User: How does a nanobody grip a β-sheet face where greasy side chains lie among charged ones, covering the former without leaving the latter short of partners? The target is ribosomal protein S6 from Glaucocystis.

Target sequence: MSITTLKKLQNLNDYETVYILKPDLTASSIMEDIQKYQSLLLEKGADKFIIQNRGKCELVNPVNKFTYGVYVQMNYKAEGKIISLLEKALRLNENVLRFLTIKK

Starting nanobody: QVQLVETGGGLVQAGGSLRLSCATSGFTSSLLSKGWYRQAPGKERELVASISSGGSTNYADSVKGRFTISRDNAKNTISLEMNSLKPDDTAVYYCNIRHELLGVFTNWGQGTQVTVSS

A model of the two together, with the target as the first chain:
Amino acid sequence: MSITTLKKLQNLNDYETVYILKPDLTASSIMEDIQKYQSLLLEKGADKFIIQNRGKCELVNPVNKFTYGVYVQMNYKAEGKIISLLEKALRLNENVLRFLTIKK
Amino acid sequence: QVQLVETGGGLVQAGGSLRLSCATSGFTSSLLSKGWYRQAPGKERELVASISSGGSTNYADSVKGRFTISRDNAKNTISLEMNSLKPDDTAVYYCNIRHELLGVFTNWGQGTQVTVSS
């Protein structure tokens, strides 16, 4: 446990972010998006990541005729102020059909 | 990928009872609705019963008063107690988990066959 890690734990909250990716993406494209968001959060002091790619899941209400999407879940600790940066990046990514962040 | 496994189906006479079970471990989120669905030949899959993340239950009109959904959080299971079974209840029964806000189902399993003879 480094001094940097102790400083990161100050004012950290538990978050859960789920984002749904287009179903026709390659495994490498999915990994690139996952790594992009994890790196963005790491750069801003988040830690304790648990990231799950749960594969293609059915959408109750299709988006532009997509009936499936790739379900990715991130659980992490972060300062609340970086959530807006993450969600801006998710909103700008055309591969992302939906996303939601929950403070736990 | 994670699959749900349904058990407890079988052949039963009209008026009989069955209890279905499904393990839901491996799915974590704050906002999960869990439920039972069924699909008869030539028909679309329909909701039978659900439990919201907050514990509220919902039933299809055709099964109200006869079926009871329950969950055991310690065992991460959901169950469907089916009483007063009718031939119209014949179908493959599936359990599934839905994210309440994102509207996304988990992958569907193979289901368990329930056949009600007259």

Expert: It has to match both shape and polarity, and the starting nanobody has no reliably predicted placement. Every structure and binding verdict here is computed, not measured. Each design is compared with the template, the best design so far. Numbering runs sequentially along each chain, not by an antibody scheme.

User: Rate tryptophan in place of the binder's Val104: helps, hurts, or neutral?

Expert: Hurts, by prediction. Neither version of this CDR3 position gives a trustworthy pose, so contacts cannot explain the drop.

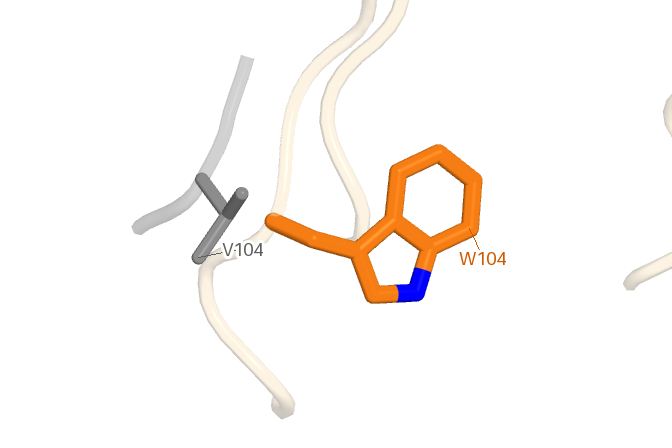
Tryptophan (orange) in place of Val104 (gray), with the old binder laid onto the new pose and no target residue, otherwise blue, near enough to draw. Here and below, any dashes link polar atoms that lie close in one sampled model; only those that persist from model to model count as bonds in the text.

User: Serine in place of Val104: keep or toss?

Expert: Toss; predicted binding worsens. The placement is still uncertain, leaving no structural explanation, and valine stays.

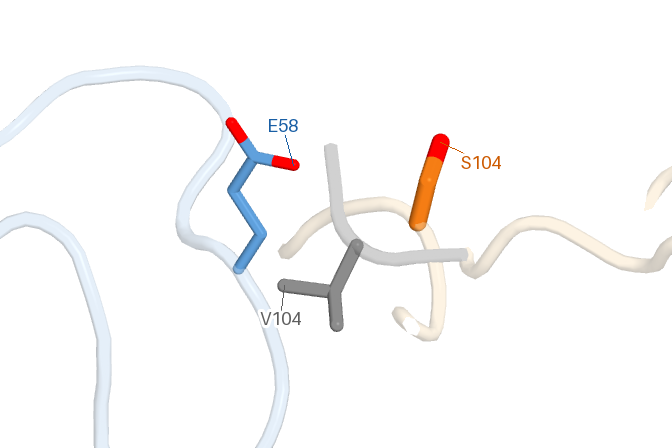
Serine in place of Val104, with the old binder laid onto the new pose and target Glu58 drawn.

User: With histidine in place of Leu31, is binding stronger or weaker?

Expert: Stronger, in the model. The binder now settles into a credible pose, with His31 of CDR1 resting against target Ile102. Histidine's flat, polar ring may suit a partly exposed spot better than leucine does. This design becomes the template.

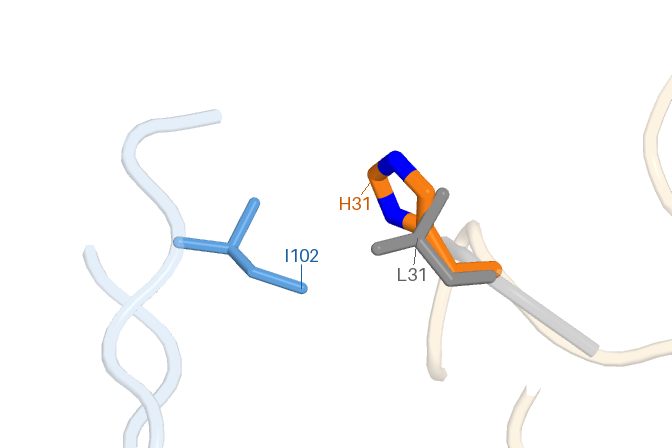
Histidine in place of Leu31, beside target Ile102.

User: Does isoleucine in place of His99 help, hurt, or do neither?

Expert: It hurts predicted binding badly. His99, in CDR3, lies against target Tyr71, and with isoleucine the pose becomes unreliable. A branched hydrocarbon may be a poor substitute for a polar ring beside that tyrosine.

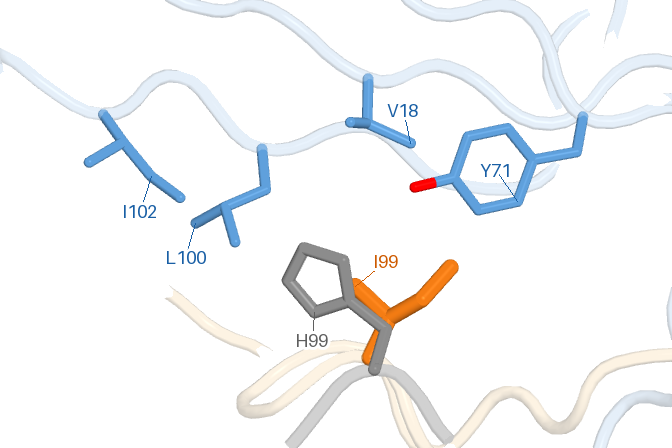
Isoleucine in place of His99, with target Val18, Tyr71, Leu100 and Ile102.

User: Tryptophan in place of Thr28: keep or toss?

Expert: Either; expected binding is about the same. Thr28, in CDR1, only grazes target Glu16, Gln52, Arg54 and Gln73, while tryptophan leans on Gln73. The extra bulk apparently buys little on this polar patch, and the template retains threonine.

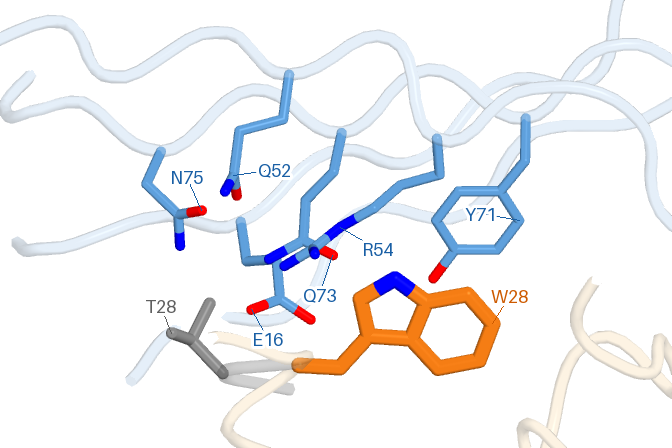
Tryptophan in place of Thr28, with target residues including Glu16, Gln52, Arg54 and Gln73.

User: Pick the word for isoleucine in place of Ser29: stronger or weaker?

Expert: Weaker, by a wide predicted margin. Ser29, in CDR1, hydrogen-bonds to target Glu16, whereas the isoleucine design has no dependable placement. The lost hydroxyl or the added bulk could be responsible, and this swap alone cannot separate them.

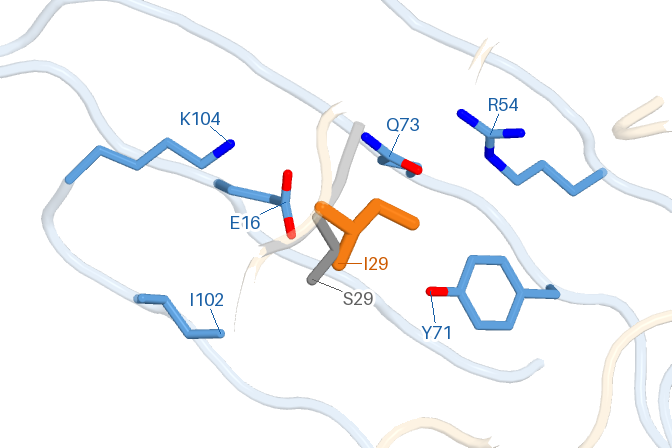
Isoleucine in place of Ser29, with target residues including Glu16, Arg54 and Gln73.

User: How does phenylalanine in place of His99 rate?

Expert: It hurts, and the computed drop is large. The pose that sets histidine against target Tyr71 again gives way to uncertainty. An aromatic ring alone seems insufficient, which points to histidine's polarity or particular shape.

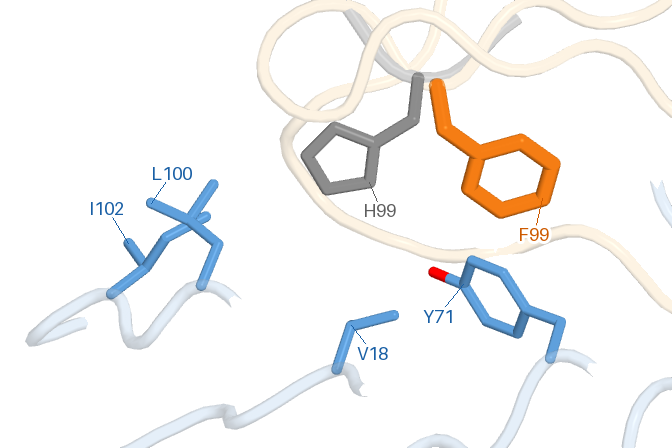
Phenylalanine in place of His99, with target Val18, Tyr71, Leu100 and Ile102.

User: And valine in place of His99, keep or toss?

Expert: Toss; modelled binding worsens, though less severely. Valine also fails to preserve a clear pose against target Tyr71. Hydrophobic replacements of different sizes all lose, so histidine's polar ring probably matters.

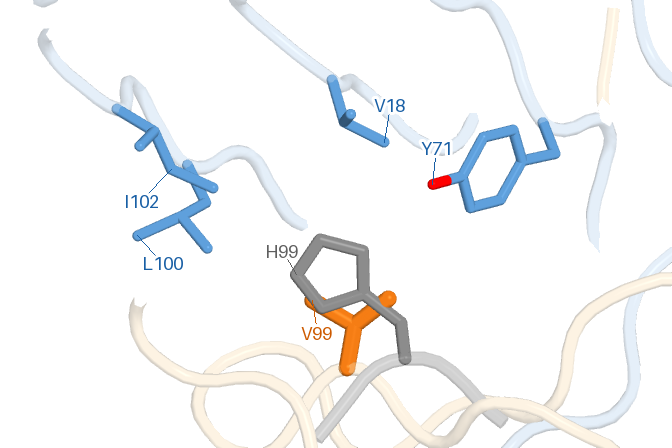
Valine in place of His99, with target Val18, Tyr71, Leu100 and Ile102.

User: Stronger or weaker with glycine in place of Ser29?

Expert: Much stronger, as predicted. Glycine gives up serine's hydrogen bond to target Glu16 and merely brushes that residue and Gln73, but its neighbours gain. Binder Phe27 now meets target Tyr71, and binder Thr28 makes backbone hydrogen bonds to target Arg54 and Gln73, while binder Gly26 loses its backbone bond to Arg54.

Glycine's small size and flexibility likely let the loop seat better, which suggests that isoleucine's problem here is bulk. This is the new template.

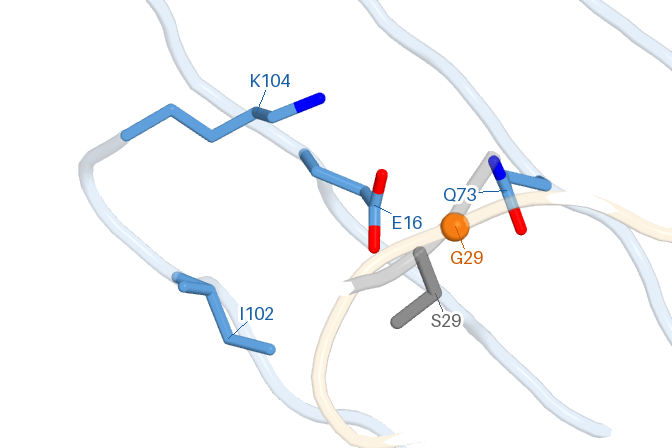
Glycine in place of Ser29, with target Glu16, Gln73, Ile102 and Lys104.

User: Rate histidine in place of Phe27: helps, hurts, or neutral?

Expert: Hurts, in the prediction. Phe27, in CDR1, sits against target Arg54 and Tyr71, while histidine finds no lasting contact. Binder Thr106 picks up Tyr71, but binder Val2 comes away from Arg54. The larger, greasier ring probably covers the tyrosine and the arginine's side chain better.

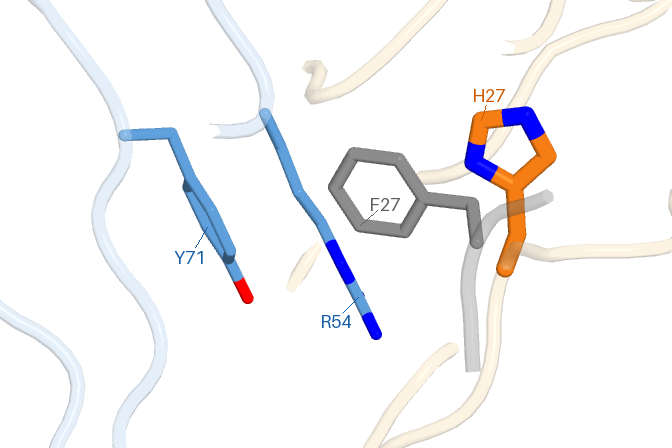
Histidine in place of Phe27, with target Arg54 and Tyr71.

User: Asparagine in place of Gly29: keep or toss?

Expert: Toss; predicted binding falls sharply. Glycine's light touch on target Glu16 and Gln73 gives way to no consistent contact. Binder Phe27 leaves target Tyr71, and target Arg54 loses both its packing with binder Val2 and its backbone bond with binder Thr28.

Binder Gly26 regains its bond to Arg54, and binder Gln1 and Leu102 reach target Gly55 and Arg98 respectively, without making up the loss. A side chain here appears to undo the seating that glycine allows.

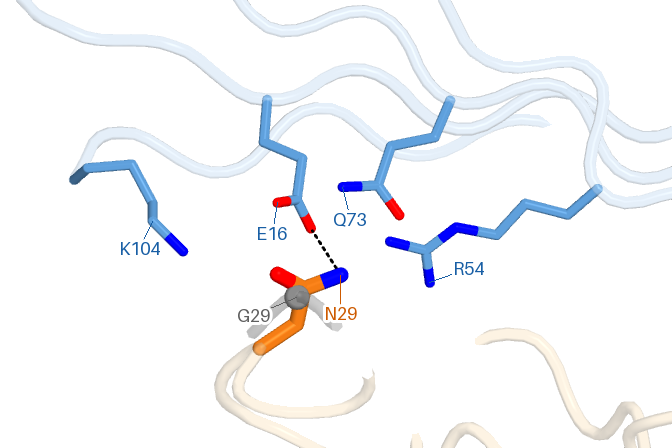
Asparagine in place of Gly29, with target Glu16, Arg54, Gln73 and Lys104.

User: Which word fits valine in place of Leu102, stronger or weaker?

Expert: Far weaker, as modelled. Leu102, in CDR3, covers target Val18, Phe99 and Leu100. Valine keeps the backbone bond to target Arg98 but no longer touches Phe99, so it may be too short for this hydrophobic patch. Hydrogen bonds from binder Thr28 to target Arg54 and from binder Gly103 to target Arg98 also go, although the binder's own Arg98 gains contact with target Val60.

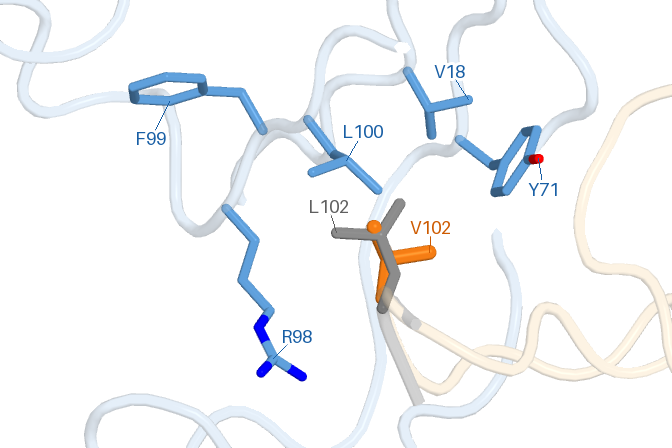
Valine in place of Leu102, with target Val18, Tyr71, Arg98, Phe99 and Leu100.

User: Is isoleucine in place of Leu102 helpful, harmful, or neutral?

Expert: Harmful to predicted binding, though less so than valine. On the target, isoleucine holds Val18, Phe99 and the backbone bond to Arg98, and trades Leu100 for packing against Ile20 and Arg98. Binder Thr28 again loses a hydrogen bond to target Arg54. Both replacements branch next to the backbone, which may shift how the whole binder sits.

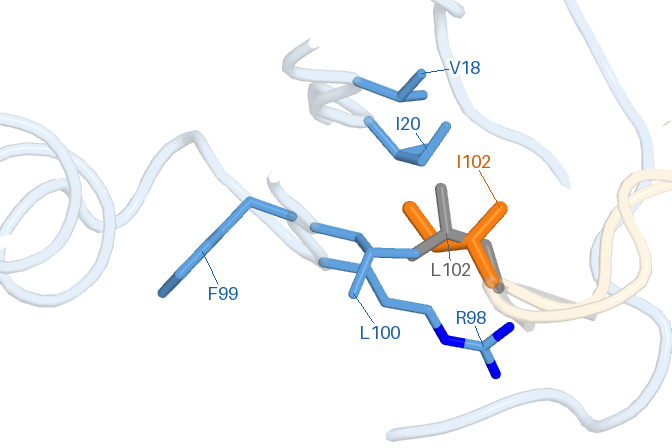
Isoleucine in place of Leu102, with target Val18, Ile20, Arg98, Phe99 and Leu100.

User: Keep or toss arginine in place of Ser30?

Expert: Toss; computed binding worsens. This CDR1 position keeps its backbone bond to target Glu16, but its packing moves from target Ile102 to Lys104. Exchanging a hydrophobic neighbour for another positive side chain is probably a poor trade for arginine.

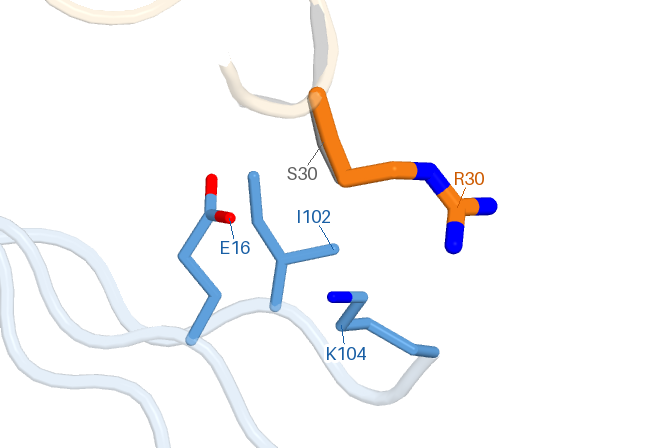
Arginine in place of Ser30, with target Glu16, Ile102 and Lys104.

User: Valine in place of Asn107: stronger or weaker?

Expert: Stronger, by prediction. Asn107, in CDR3, only skims target Lys56 and Cys57, whereas valine nestles against target Cys57 and Tyr68. A compact nonpolar group plausibly suits the sulfur and aromatic ring better than an amide does. Binder Trp108 loses its hydrogen bond to target Glu58, yet this design becomes the template.

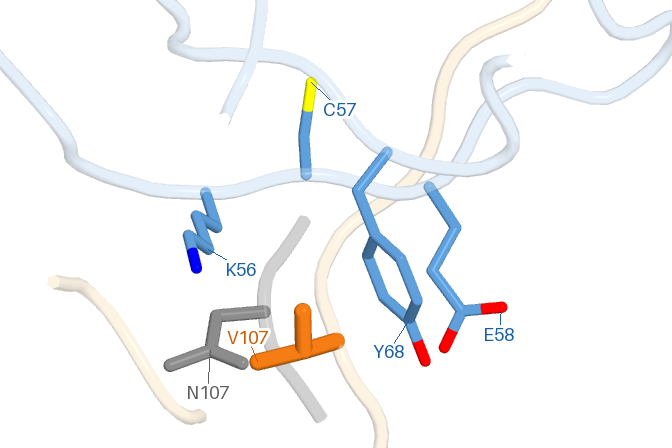
Valine in place of Asn107, with target Lys56, Cys57, Glu58 and Tyr68.

User: On this template, rate arginine in place of Ser30: helps, hurts, or neutral?

Expert: Hurts, with a large predicted loss. Arginine retains serine's backbone bond to target Glu16 and contact with target Ile102, and also presses against target Glu16 and Lys104. Binder His99 gains contact with target Tyr71 too. However, arginine's positive charge lies close to that of Lys104, and repulsion likely outweighs the added packing.

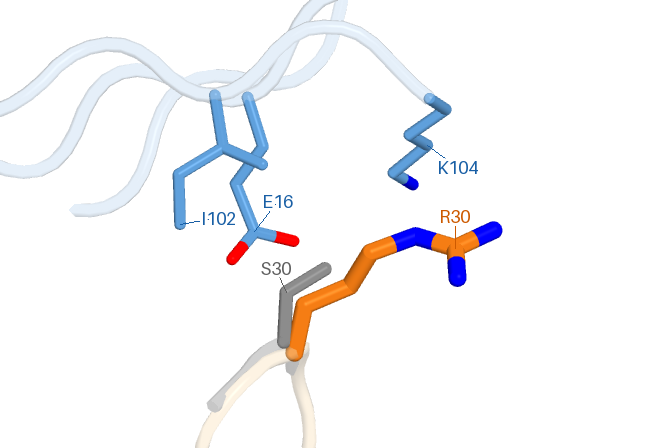
Arginine in place of Ser30 on the Val107 template, with target Glu16, Ile102 and Lys104.

User: Which design is best overall?

Expert: The one with histidine in place of Leu31, glycine in place of Ser29 and valine in place of Asn107. Its predicted binding is far better than the starting nanobody's, and its interface is modelled with confidence.

Final sequence: QVQLVETGGGLVQAGGSLRLSCATSGFTGSHLSKGWYRQAPGKERELVASISSGGSTNYADSVKGRFTISRDNAKNTISLEMNSLKPDDTAVYYCNIRHELLGVFTVWGQGTQVTVSS

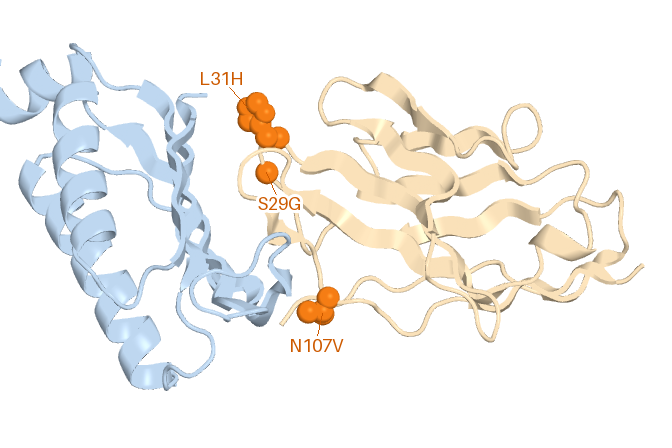
The whole final complex, with the target pale blue, the binder pale orange and the side chains that differ from the start as orange spheres.

User: So what does this target want from a binder?

Expert: The predictions favor hydrophobic packing framed by backbone hydrogen bonds. In CDR1, that means phenylalanine at 27 against target Arg54 and Tyr71, and a small serine at 30 and histidine at 31 against target Ile102. Glycine at 29 appears to let binder Thr28 bond to target Arg54 and Gln73.

In CDR3, they favor leucine at 102 on target Val18, Arg98 and Phe99, valine at 104 among target Ile20, Cys57, Leu59 and Tyr71, and valine at 107 on target Cys57 and Tyr68. Binder Val2, Gly103 and Phe105 pair backbone to backbone with target Arg54, Val60 and Glu58 respectively. Histidine is preferred at binder position 99, although it is not among the best design's steady contacts.

On the binder, the predictions argue against histidine at 27, a side chain at 29, a long positive residue at 30 near target Lys104, hydrophobic replacements at 99, branching next to the backbone at 102, and tryptophan or serine at 104.